Refining a minibinder against a cyanobacterial NifU family protein

The surface this binder covers runs from the target's N-terminal helix, across a patch bearing several cysteines, to a loop and helix near its C-terminus. The target is a SUF system NifU family Fe-S cluster assembly protein from Cyanophyceae, and the 81-residue binder meets it mainly with two helices. Every structure and outcome here is a computer prediction, untested in the lab.

Target: MNTQNHLRNLQHQTILERAKYPQNRGKTNPIDRYQIGDNPLCGDRIELTIKFSQTKQIIEDIKFQGKGCVLTIASADLMAEILLGKTREEALEITEKFRQMLKGEISLSDNLPKLNIFQGVSQFPIRIKCVLLSWHTLKTALESPN

Starting binder: MSKIELELLLALVEHYWRMYKKNPEKTKKEVVKEFIQIVNESPEITREFKRKVGKNPEEATVEELYRFLKSYLEEKIKELQ

Structure prediction before any mutation:
Amino acid sequence: MNTQNHLRNLQHQTILERAKYPQNRGKTNPIDRYQIGDNPLCGDRIELTIKFSQTKQIIEDIKFQGKGCVLTIASADLMAEILLGKTREEALEITEKFRQMLKGEISLSDNLPKLNIFQGVSQFPIRIKCVLLSWHTLKTALESPN
Amino acid sequence: MSKIELELLLALVEHYWRMYKKNPEKTKKEVVKEFIQIVNESPEITREFKRKVGKNPEEATVEELYRFLKSYLEEKIKELQ
Repeated sequence: MNTQNHLRNLQHQTILERAKYPQNRGKTNPIDRYQIGDNPLCGDRIELTIKFSQTKQIIEDIKFQGKGCVLTIASADLMAEILLGKTREEALEITEKFRQMLKGEISLSDNLPKLNIFQGVSQFPIRIKCVLLSWHTLKTALESPN
Repeated sequence: MSKIELELLLALVEHYWRMYKKNPEKTKKEVVKEFIQIVNESPEITREFKRKVGKNPEEATVEELYRFLKSYLEEKIKELQ
């Protein structure tokens, strides 16, 4: 039935649009945290910068730069959008839920509907690694000592 | 297929080719699987593959799959002006 093809086409369009015109490319000012992530299989590379609140508990700004496939860039841009204003703990929880969803361990959550654009990725281990690169980079950044 | 879908598939094909070239032994099985799935995504692509390459996609080398997919997708994108 063409309903599933229409949904898949809309998800593909969103991925391409975010990869071509990311809204969150750049560096934060100030840079309270800087982290590089790379995928050695394909050479994709993300630089992540984070500005924290005065208490260092809330992500006040988050930006990325880098090179990668359309999945890597679209995922980084969406991550920056979703995690803006989240606490460090909330960001780590969202990251873990997304990782579990991509690996087929849980179903998509009504709490994170924007991440549904990656629904078809879970069958493809290589695509999972592309999508998760920015999220792994974020996790490393948040788990580093100040 | 829409131009947007074709552009996404081409971007993926190029990405998988780079992965294969960088780490052939580690990536070949999954890259071949990805390429075969793209060839079989529609009957039109499957028929063109068999006509131009002379074999089923499951019988082709990763190089044959890549060359066909790159040429086919680039041509289809150009046709949708």

Each design is compared with the reference, the best design so far, and its substitutions carry forward only if it takes over that role.

What does E41Q do, at a spot on the binder's second helix that only grazes the target's R8? It comes out ahead in the prediction and becomes the reference. Q41 makes no lasting contact, but binder L12, K22 and T27 now meet target R127, G43 and L41, respectively. Binder E5 leaves target N9, and binder E7 loses its salt bridge to target K20. Any benefit seems indirect, and the contacts do not explain it.

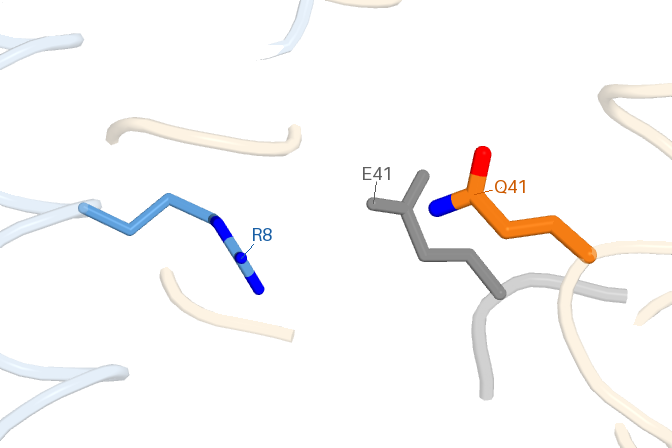
E41Q near target R8, with the old side chain gray, the new one orange and target residues blue. The close-ups each come from a single predicted structure, whose polar contacts are dashed; the text follows the consensus of the predictions, so the two can differ.

How about M19E with E34F? M19, on the first helix, lies against target C42 and I126, while E34, on the second, rests on target F124 and forms a salt bridge with R127. The pair comes out behind, with no reliable placement on the target. Putting a charge against nonpolar side chains and removing a salt bridge could each be responsible.

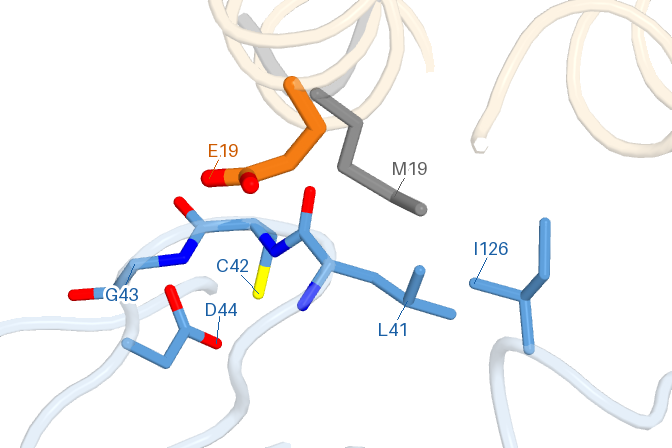
M19E, overlaid on the earlier pose, with target L41, C42, G43, D44 and I126.

Does A11S matter, where a first-helix alanine sits against target V70? The prediction is about level, so alanine stays. Serine keeps the contact, probably because it is nearly as small.

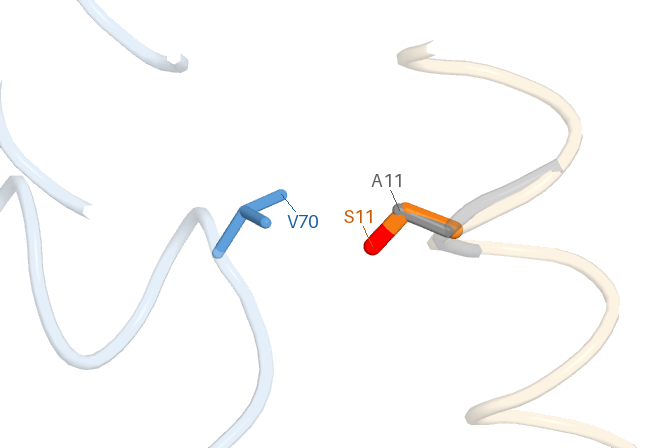
A11S beside target V70.

What happens with L12V and K26V together? L12 reaches from the first helix to target L71 and R127, and K26 leans from the second onto target L41. This design comes out behind, and its binding position is uncertain. Valine is shorter than either residue and less suited to helices, so either site could be the cause.

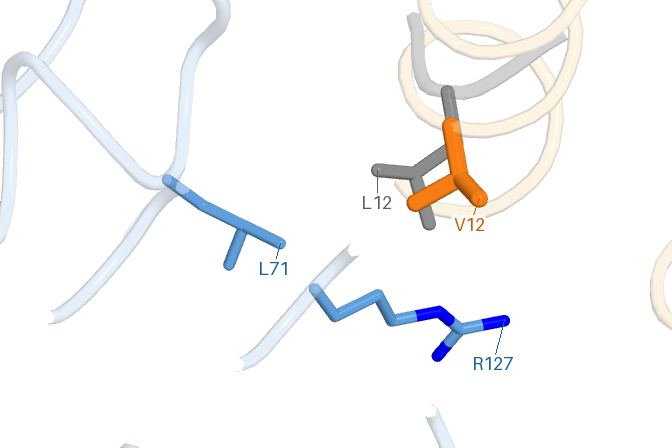
L12V with target L71 and R127.

And E34H alone, replacing the glutamate that meets target F124 and R127? It comes out behind in the prediction, without a dependable pose. Histidine has no negative charge to offer the arginine, which is the likely cost.

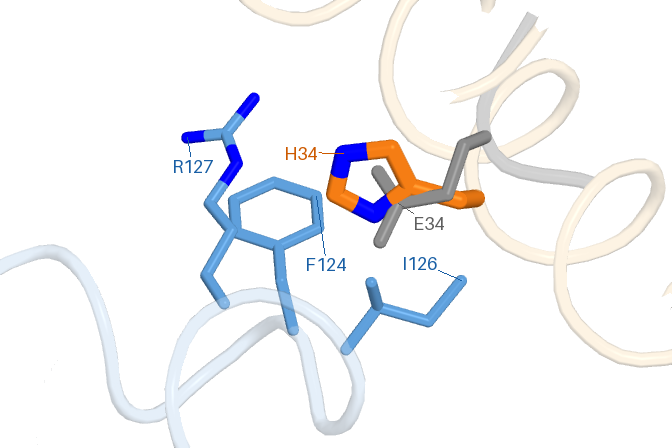
E34H with target F124, I126 and R127.

What about A11W, at the alanine facing target V70? The design lands far behind, and no convincing complex forms. Since serine is tolerated, the space probably admits only a small side chain.

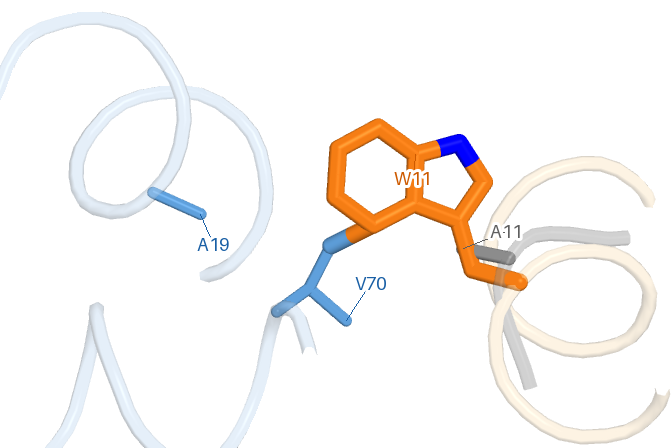
A11W with target A19 and V70.

How does L8Q fare, changing a first-helix leucine that lies against target H12? It comes out far behind, with its placement unresolved. Glutamine is similar in size but polar, suggesting that this site needs a hydrophobic side chain.

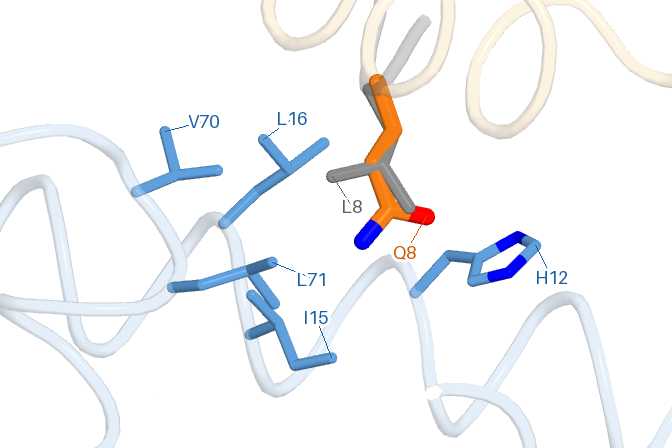
L8Q among target H12, I15, L16, V70 and L71.

What comes of E30R, where a second-helix glutamate rests on target I126? The prediction puts it behind and finds no trustworthy pose. A long, positive side chain may sit poorly on the isoleucine, so close to target R127.

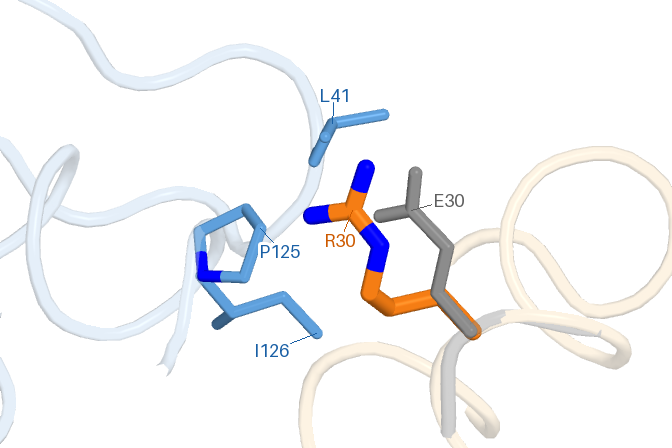
E30R, overlaid on the earlier pose, with target L41, P125 and I126.

How do E7Q and L8Q behave together? E7, on the first helix, only brushes target L16, and L8 contacts target H12. The combination comes out far behind, with no clear docking position. L8Q does that by itself, so little can be inferred about E7Q.

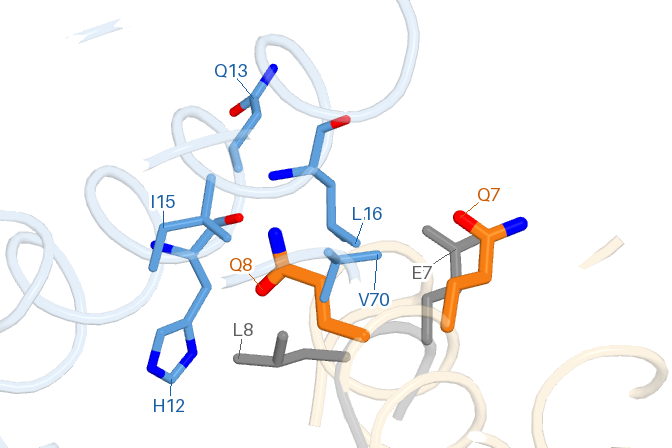
E7Q and L8Q, overlaid on the earlier pose, with target H12, Q13, I15, L16 and V70.

What if L12V is paired with Y16N? L12 touches target L71 and R127, while Y16, a turn along, lies on target I126 and hydrogen bonds to R127. The design comes out behind. Both smaller residues still reach R127, but the contacts with L71 and I126 disappear. Binder H15 trades target C130 for hydrogen bonds to D44 and R127, and binder K22 leaves target G43. The new polar contacts apparently do not make up for the lost hydrophobic packing.

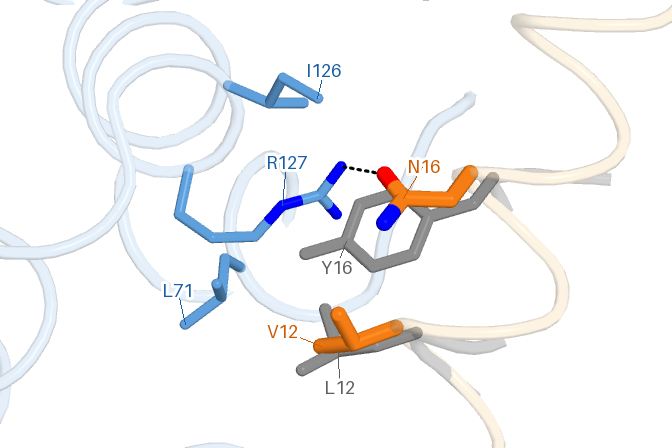
L12V and Y16N with target L71, I126 and R127.

What about E5Q with L8E, at two first-helix residues that both touch target H12? The pair falls far behind in the prediction and has no settled pose. A charge at position 8 is the likelier cause, given the result with glutamine, though E5Q may contribute.

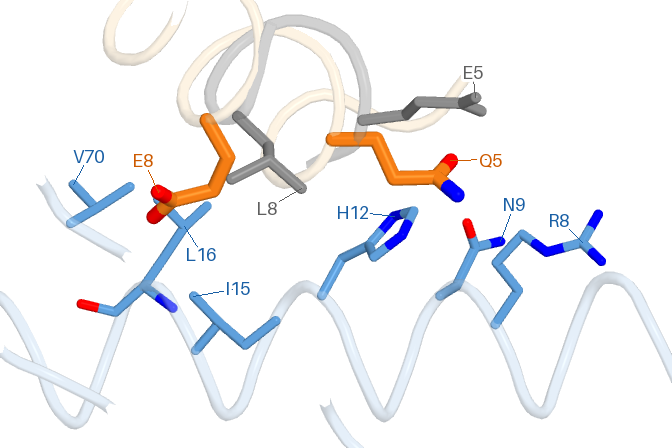
E5Q and L8E, overlaid on the earlier pose, with target R8, N9, H12, I15, L16 and V70.

Where do E34S and Q37K lead? Both original residues lie on target F124 from the second helix, and E34 also pairs with target R127. This design comes out behind, its position on the target in doubt. Serine cannot make the salt bridge and lysine adds positive charge nearby, but their effects cannot be separated.

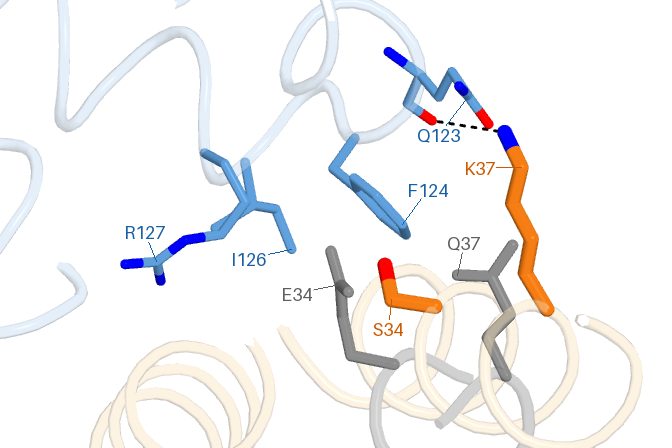
E34S and Q37K with target Q123, F124, I126 and R127.

How about I4M and E5D, at the start of the first helix? I4 touches target H12 and Q13, and E5 touches H12. Together they come out ahead in the prediction, and both join the reference. M4 lies along target Q13 and L16, while D5 forms a salt bridge with target R8 and a hydrogen bond to H12. The shorter acid may position its charge better and the flexible methionine may fit the helix surface, though neither is tested alone.

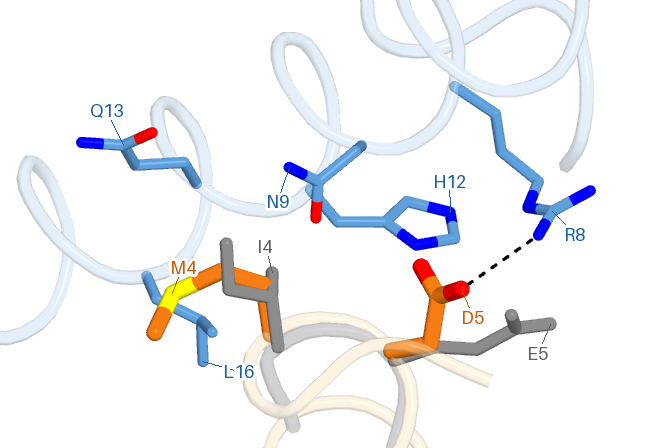
I4M and E5D with target R8, N9, H12, Q13 and L16.

What does E34H do in this reference, where E34 still meets target F124 and R127? It comes out far behind, again with no reliable pose. The new salt bridge at D5 does not appear to make this one dispensable.

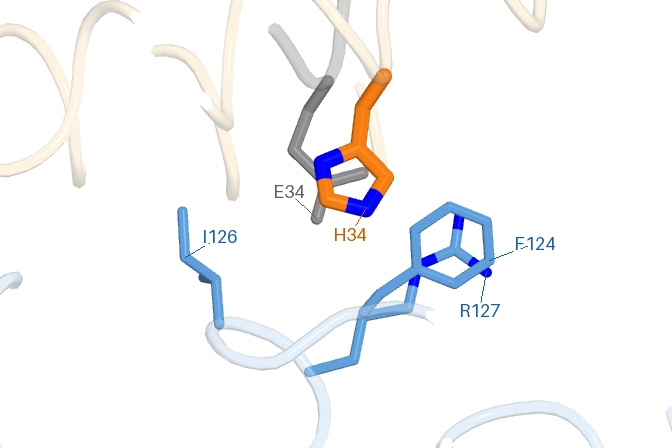
E34H beside target F124, I126 and R127.

Does E7V make a difference, at the glutamate that skims target L16? The two designs come out about even, and the reference stands. V7 and binder L8 both settle against target L16, while binder K22 leaves target C42. Position 7 seems peripheral enough that extra packing earns little.

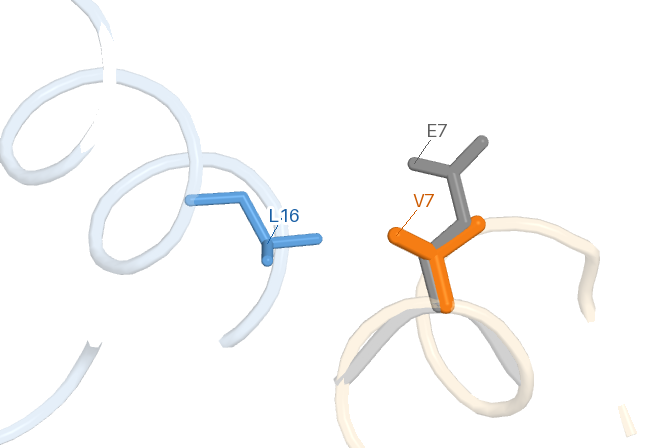
E7V beside target L16.

What happens when E7Y accompanies E34H, replacing the light touch on target L16 and the contacts with target F124 and R127? The prediction places this design far behind. Y7 still hardly reaches L16, and H34 rests on target I126 with no salt bridge. The first helix's contacts shift too, with binder H15 leaving target C42 and C130 for G68. E34H alone could account for the outcome.

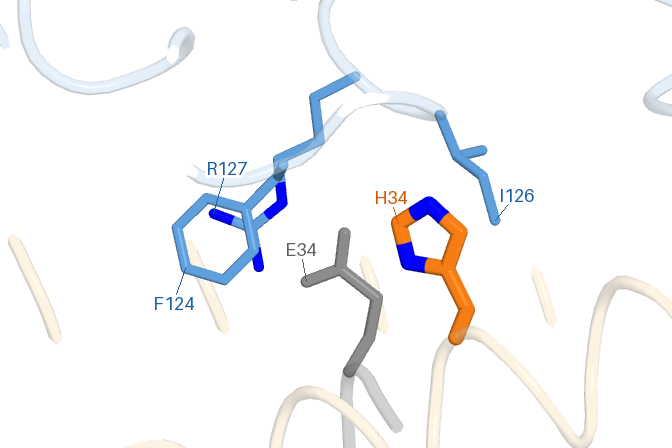
E34H with target F124, I126 and R127.

And E34K, at that same partner of target F124 and R127? It comes out far behind, with no credible placement. Lysine would set a positive charge against the arginine, and the lost acid is common to every substitution tried here.

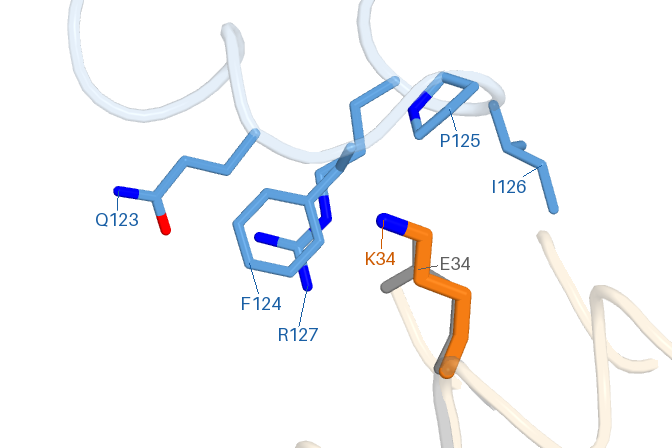
E34K, overlaid on the earlier pose, with target Q123, F124, P125, I126 and R127.

What do S2L and E30P do together? S2, just before the first helix, hydrogen bonds to target N9, and E30 rests on target I126. The design comes out far ahead in the prediction and becomes the reference. L2 lies against target H6 and N9, and P30 keeps the I126 contact. Binder M4 moves from target L16 to H12 and N9, making a backbone hydrogen bond to N9, while binder H15 and K22 lose target C130 and C42, respectively. Leucine may extend the buried surface, and proline offers the isoleucine a compact nonpolar face, but the credit cannot be divided.

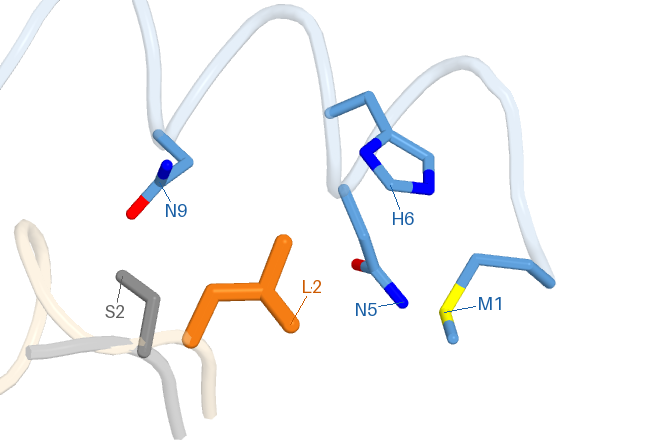
S2L with target M1, N5, H6 and N9.

That design is the best overall. Carrying S2L, I4M, E5D, E30P and E41Q, it comes out far ahead of the start, with a confidently predicted interface.

Final binder: MLKMDLELLLALVEHYWRMYKKNPEKTKKPVVKEFIQIVNQSPEITREFKRKVGKNPEEATVEELYRFLKSYLEEKIKELQ

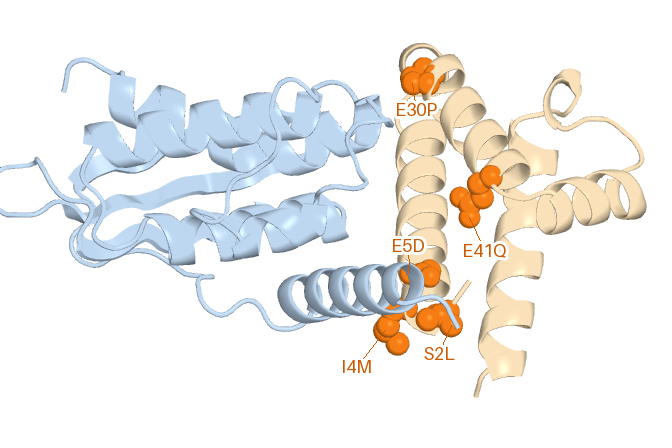
The final complex, with the target pale blue, the binder pale orange and the changed side chains as orange spheres.

For this target, the predictions favor a hydrophobic stripe along the binder's first helix. L8 covers target H12, I15 and L16, and a small residue at position 11 faces target V70. Full-sized side chains at L12, Y16 and M19 cover target L71, I126 and C42, although these are only changed in pairs. On the second helix, the clearest preference is glutamate at position 34, opposite target R127.

Toward the edges, the favored combination has nonpolar L2 and M4 on the target's N-terminal helix, D5 paired with target R8, P30 on target I126, and glutamine at position 41. Position 7 accepts valine as readily as glutamate. The predictions argue against polar or charged residues at 8, bulk at 11, shrinking 12 and 16 together, arginine at 30, and giving up the acid at 34.